Researcher: The target is a bacterial GGDEF domain-containing protein: MAGVHFGFDNFKQLLELNIGISERLDESRSESFTLLYCDFSTVSQEVIKSSLESVLRTSDSIVNSESDYFFVLPYTDKYGAEIVKNMFRDFFARELDSYMVSYPKDGEKPRQLLEELRDTVSTTYQNDLRCLDKFIQYR

The starting nanobody, numbered sequentially along its chain, is: QVQLVETGGGLVQPGGSLRLSCTASGFTSSKDYKTWYRQAPGKQRELVAVIFPRVGYTNYTDSVRGRFTISRDNTKNMVYLQMNSLKPEDTAVYYCNVGFTRSWGQGTQVTVSS

Predicted structure:
């Protein structure tokens, strides 16, 4: 089994868990874990499932909302996350819209990480990632 | 550091066949995914074929599907590309990669010309 799939509603708690693990291990790295977003909207569900089994490690976490996939990659900087993204690209033999943010460099709390991700994906790919609004709410 | 050596290229007529070989030295795993890329003059390097050994999955760029076959020999840490029904548009320098490494070999030239 490669990667652990969590319910999308648990995404914030999953990020809190990974932040807590990083703090407990007393890591001083600027990129302790990386959150990788990929748009799988052009890929069938059966091919997606096979790709997850081939590409991800057992320590990796997966959440998705429809075709928007998010991977929490522990102990992985952006260079390592780029390798993961390229493995998906090669698996599908096509380019993918993607973006990555790293804890703590790009944000120290789940809201900050998800806000950066949503805002950049929205401006870069014209995908608003409205699924993330429930975790980012400003009032 | 992984060192990659591609061999087997050459000049061939349209419709002909070639088999490329790639030897990887240094620290690699037989379970690492393996790829072939190619680069024609003035163009960007593009994927040709990939194999993911852990699940036995292969894929190909559309222009070579059905004509090219990627394979490997675990006992010799080698990866191969069998190229059949070659066309002039297949002319390029071919490169292999094992796991995602930043290092590239010199590649092997494939020229398809009448």
């Amino acid at each position: 089994m490669a990667g652990v799939h969590f319910g999308f509603d648990n995404f914030k708690q999953l990020l809190e868990l990974n932040i807590g693990i990083s703090e407990r291990l007393d890591e001083s790295r600027s990129e302790s874990f990386t959150l990788l977003y990929c748009d799988f909207s052009t890929v069938s569900q059966e091919v997606i499932k096979s790709s997850l089994e081939s590409v991800l490690r057992t320590s990796d976490s997966i959440v998705n909302s429809e075709s928007d996939y998010f991977f929490v990659l522990p102990y992985t900087d952006k260079y390592g996350a780029e390798i993961v993204k390229n493995m998906f690209r090669d698996f599908f033999a096509r380019e993918l819209d993607s973006y990555m943010v790293s804890y703590p460099k790009d944000g120290e709390k789940p809201r900050q990480l998800l806000e950066e991700l949503r805002d950049t994906v929205s401006t870069t790919y014209q995908n608003d990632l409205r699924c993330l609004d429930k975790f980012i709410q400003y009032r | 550091q992984v060192q990659l050596v591609e061999t087997g290229g050459g000049l061939v007529q349209p419709g002909g066949s070639l088999r490329l070989s790639c030897t990887a030295s240094g620290f690699t795993s037989s379970k690492d995914y393996k790829t072939w890329y190619r680069q024609a003059p003035g163009k960007q390097r593009e994927l040709v074929a990939v194999i993911f050994p852990r699940v036995g999955y292969t894929n190909y760029t559309d222009s070579v599907r059905g004509r090219f076959t990627i394979s490997r020999d675990n006992t010799k840490n080698m990866v191969y590309l069998q190229m059949n029904s070659l066309k002039p548009e297949d002319t390029a320098v071919y490169y292999c990669n094992v796991g995602f490494t930043r290092s590239w070999g010199q590649g092997t030239q494939v020229t398809v010309s009448s």

Modeller: All structures and binding outcomes here are computed, not measured.

Researcher: Judge the Y57M variant against the starting nanobody, our reference: does predicted binding drop?

Modeller: Yes, sharply. The binder's Tyr57, in CDR2, rests against the target's Phe91 and hydrogen-bonds to its backbone. Methionine has neither the ring nor the hydroxyl, and the design has no reliable predicted pose.

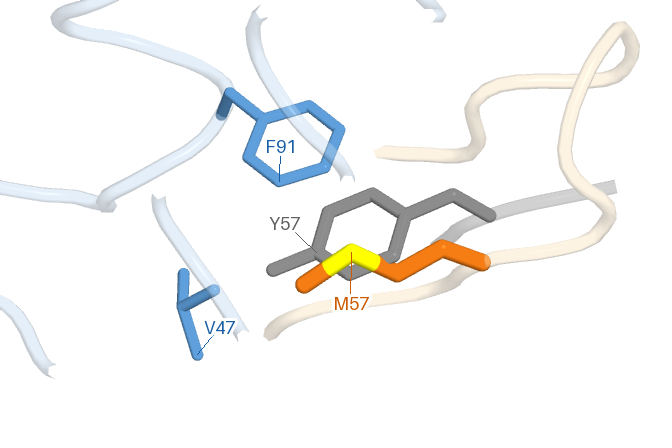
Y57M beside the target's Val47 and Phe91, with the old side chain gray, the new one orange and target residues blue. Dashes in these pictures mark polar contacts in a single prediction; the description keeps to bonds found in a majority of the models.

Researcher: Is the Y57L variant predicted to be the better binder?

Modeller: No, far worse. Leucine is hydrophobic, but its side chain cannot hydrogen-bond or present a flat face to Phe91. Again the placement is uncertain.

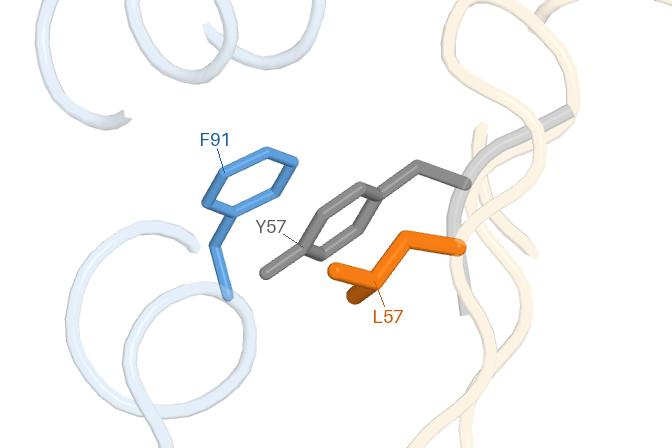
Y57L next to the target's Phe91.

Researcher: Does Y57H help or hurt?

Modeller: It hurts badly in the prediction, leaving no trustworthy pose. Histidine offers a ring and can hydrogen-bond, but it is shorter and more polar than tyrosine, so it may not reach Phe91 in the same way.

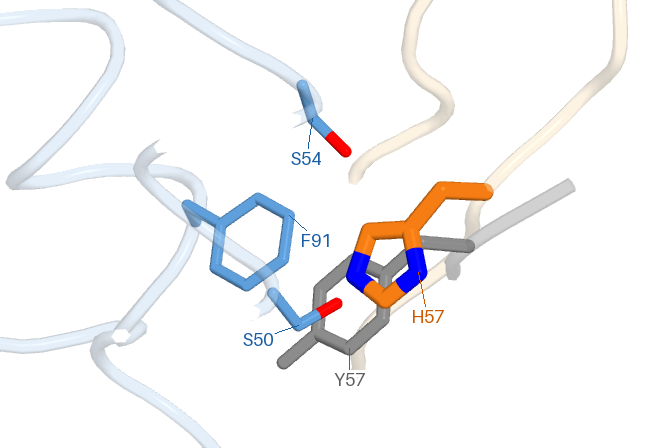
Y57H with the target's Ser50, Ser54 and Phe91.

Researcher: Would Y57K make a stronger or a weaker candidate?

Modeller: Much weaker, by prediction, with no settled pose. Lysine can donate a hydrogen bond, but a flexible, charged chain is probably a poor substitute for a ring against Phe91.

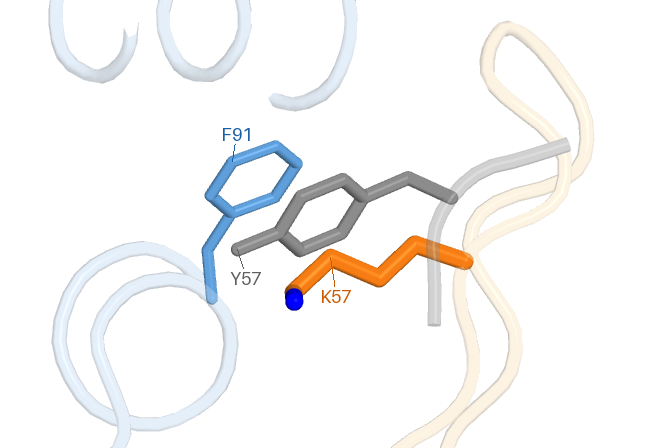
Y57K beside the target's Phe91.

Researcher: Judge K34R together with Y57L: does predicted binding fall?

Modeller: Yes, steeply, and the pose is unreliable. The binder's Lys34, in CDR1, has no consistent target contact. Y57L is already very costly alone, so we learn only that arginine does not rescue it.

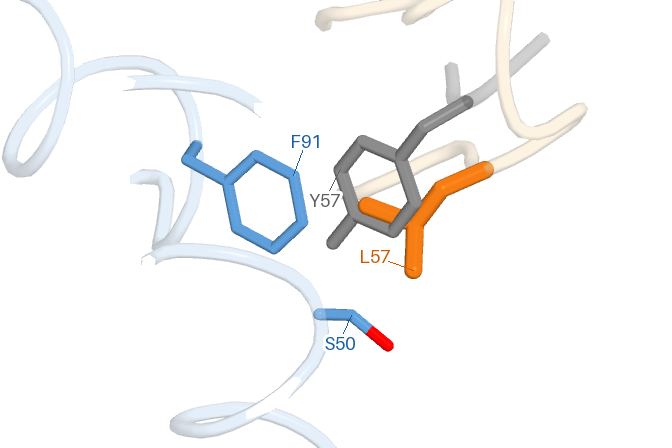
Y57L from this pair, with the target's Ser50 and Phe91.

Researcher: Is the design with Y57F and N59D predicted to bind better?

Modeller: No, much worse, with no dependable pose. The binder's Asn59, also in CDR2, hydrogen-bonds to Phe91's backbone and lies against the target's Ala93. Aspartate gives up the amide donor and puts negative charge near the target's Asp90, while phenylalanine lacks Tyr57's hydroxyl. Either change could be responsible.

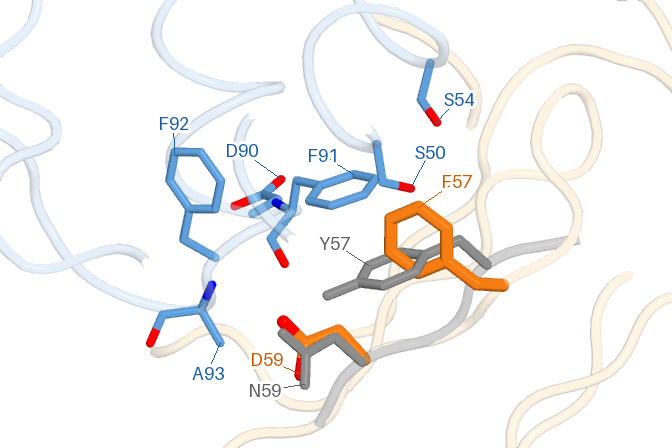
N59D and Y57F laid onto the reference pose, near the target's Asp90, Phe91 and Ala93.

Researcher: Does N59W alone help or hurt?

Modeller: It hurts heavily, as modelled, and the nanobody cannot be placed with confidence. Asparagine's small amide fits close to the target backbone at Phe91, where tryptophan is plausibly too bulky.

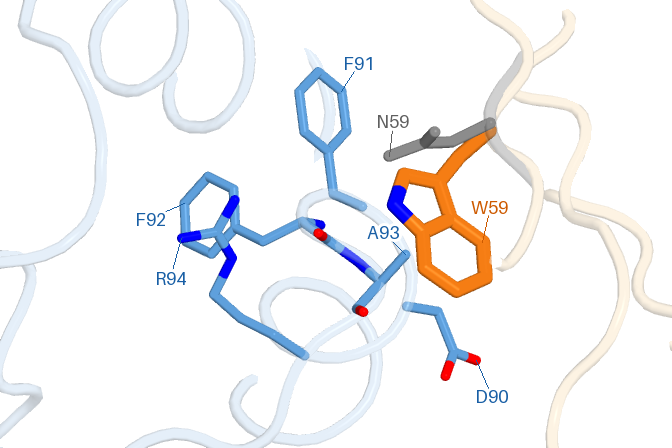
N59W laid onto the reference pose, alongside the target's Asp90 through Arg94.

Researcher: Would K34M with V55I be a stronger or a weaker candidate?

Modeller: Stronger, the prediction suggests. In CDR2, the binder's Val55 only grazes the target's Ser54, whereas the larger Ile55 packs against Phe91. The binder's Tyr33 also gains contact with Asp90. Met34, like the lysine, makes no lasting target contact. Extra hydrophobic cover for Phe91 is a plausible reason, but neither change is tested alone. Both carry forward in the new reference.

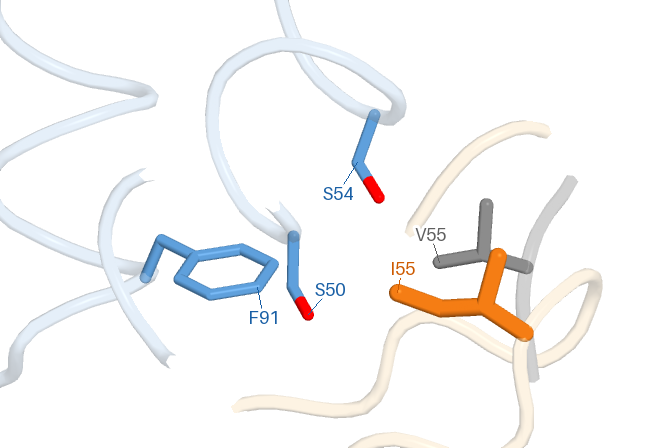
V55I with the target's Ser50, Ser54 and Phe91.

Researcher: Judge Y57I with F100N: does predicted binding drop?

Modeller: Yes, greatly, and no pose is convincing. The binder's Phe100, in CDR3, lies against the target's Ile83 and Asn86. Asparagine is a poor hydrophobic partner for Ile83, and isoleucine removes Tyr57's ring and hydroxyl, so the effects cannot be separated.

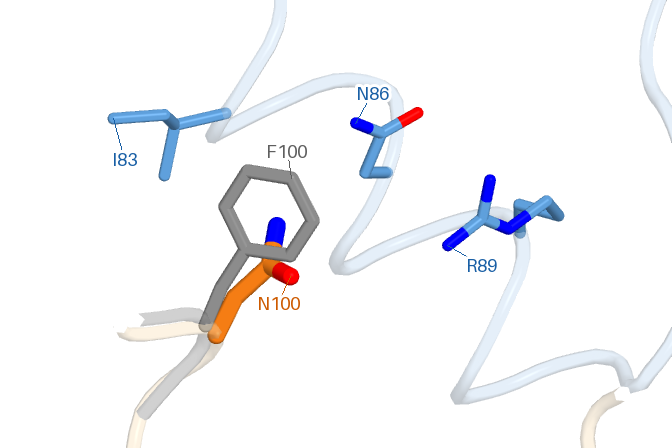
F100N near the target's Ile83, Asn86 and Arg89.

Researcher: Is Y57M predicted to be better on this reference?

Modeller: No, far worse again, with an uncertain pose. Ile55's added contact with Phe91 apparently cannot make up for losing the tyrosine.

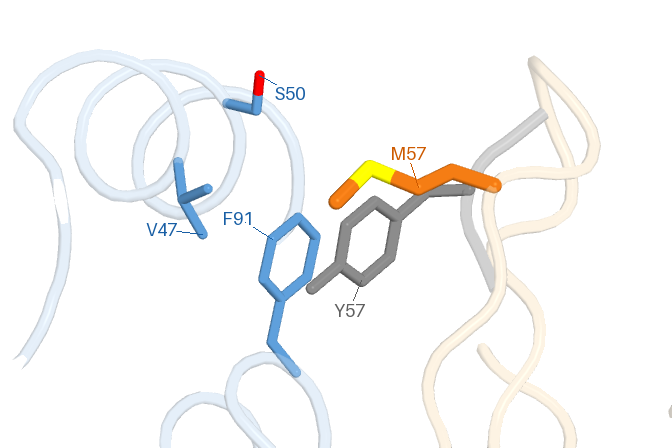
Y57M laid onto the reference pose, with the target's Val47, Ser50 and Phe91.

Researcher: Does F100P help or hurt?

Modeller: It helps greatly in the prediction. Pro100 keeps the contact with Ile83 and trades Asn86 for the target's Met87. Its compact nonpolar ring may suit those hydrophobic helix residues, and it may also stiffen CDR3. The gain comes despite the binder's Arg54 losing a hydrogen bond to the backbone of the target's Glu53. Pro100 joins the reference.

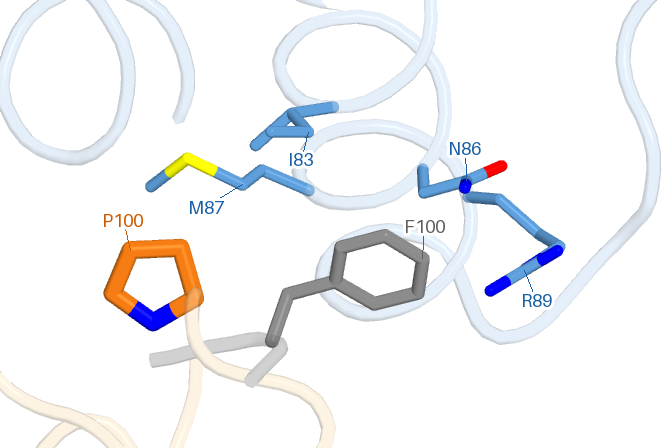
F100P among the target's Ile83, Asn86, Met87 and Arg89.

Researcher: Would T35N with Y57W be stronger or weaker?

Modeller: Much weaker, the modelling suggests. Yet Trp57 keeps both the packing on Phe91 and the backbone hydrogen bond, and also reaches the target's Val47. The binder's position 35, in CDR1, only brushes Asp90 with either side chain. The contacts do not explain the loss, and neither change is isolated.

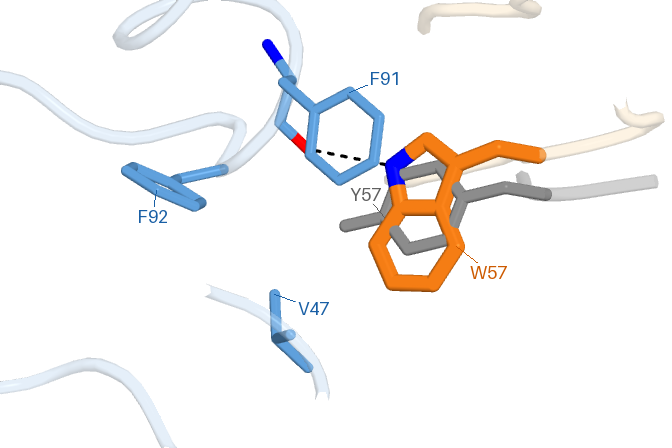
Y57W with the target's Val47, Phe91 and Phe92.

Researcher: Judge R102Y: does predicted binding drop?

Modeller: No, it holds about steady. The binder's Arg102, in CDR3, has no persistent target contact in the reference, while Tyr102 hydrogen-bonds to the target's Arg89 and Asp90. Those bonds may merely replace ones to water. The change is not kept.

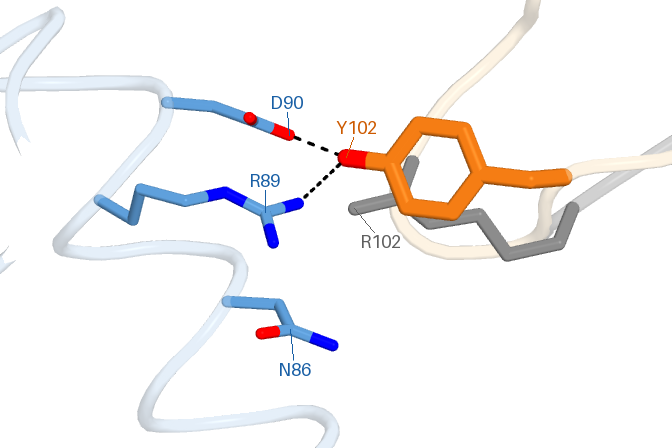
R102Y near the target's Asn86, Arg89 and Asp90.

Researcher: Is K31N with T35F predicted to be the better binder?

Modeller: No, far worse, without a reliable pose. Both sit in CDR1, where Lys31 only skims the target's Glu53 and Leu56, and Thr35 skims Asp90. Phenylalanine might crowd Asp90, or losing lysine's charge near Glu53 might matter, but the pair leaves that open.

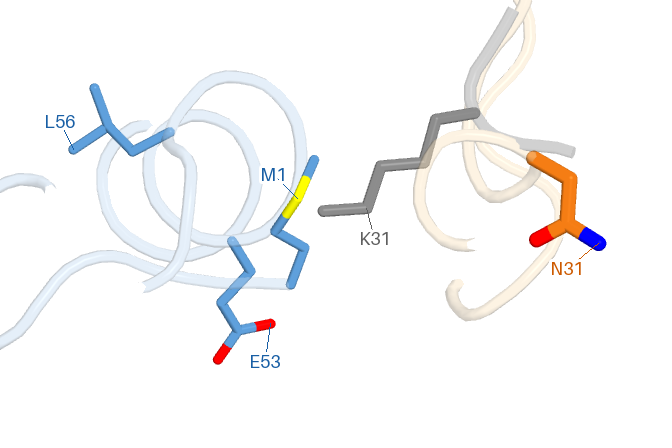
K31N with the target's Met1, Glu53 and Leu56.

Researcher: Does Y33S help or hurt?

Modeller: It hurts a great deal, by prediction. The binder's Tyr33, in CDR1, packs against Met87 and Asp90 and hydrogen-bonds to Asp90. Serine keeps a hydroxyl but holds no contact with the target, presumably because it is too short.

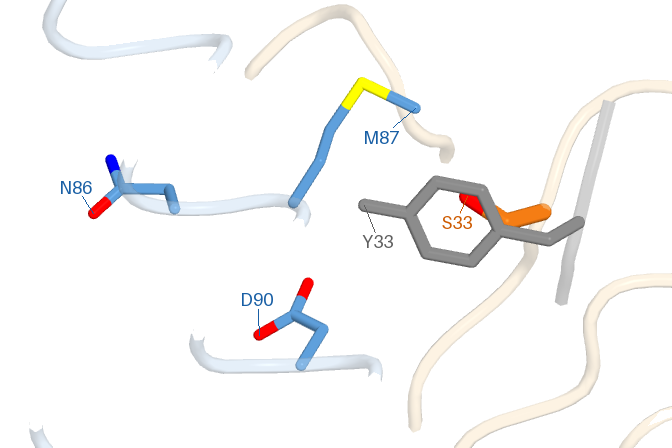
Y33S with the target's Asn86, Met87 and Asp90.

Researcher: Which design is best overall?

Modeller: The one carrying K34M, V55I and F100P, which has a confidently modelled interface and is predicted to bind far better than the start: QVQLVETGGGLVQPGGSLRLSCTASGFTSSKDYMTWYRQAPGKQRELVAVIFPRIGYTNYTDSVRGRFTISRDNTKNMVYLQMNSLKPEDTAVYYCNVGPTRSWGQGTQVTVSS

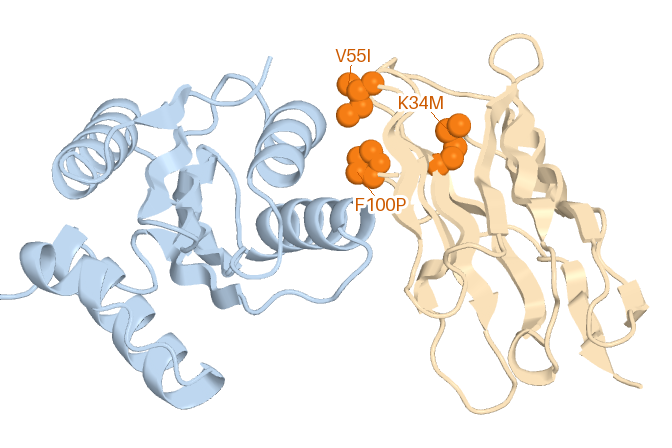
The final complex, with the target pale blue, the binder pale orange and the changed side chains as orange spheres.

Researcher: What does this target want from a binder?

Modeller: The predictions favor a close fit to the target's helix from Ile83 to Phe92, and to Ala93 just beyond it. At Phe91, they favor hydrophobic cover from the binder's Phe52, Ile55 and Tyr57, with backbone hydrogen bonds from Tyr57 and the small amide of Asn59.

Asp90 takes hydrogen bonds from the binder's Tyr33 and framework Tyr37, which also bonds to Arg89. The binder's Leu47 and Val50 pack around Asp90, though they, Tyr37 and Phe52 are never varied. For Ile83 and Met87, compact proline is favored over phenylalanine at binder position 100, with Tyr33's ring also covering Met87.

The predictions argue against replacing Tyr57, putting a bulky ring at 59 or shortening Tyr33. Extra hydrogen bonds, as from Tyr102, need not improve predicted binding.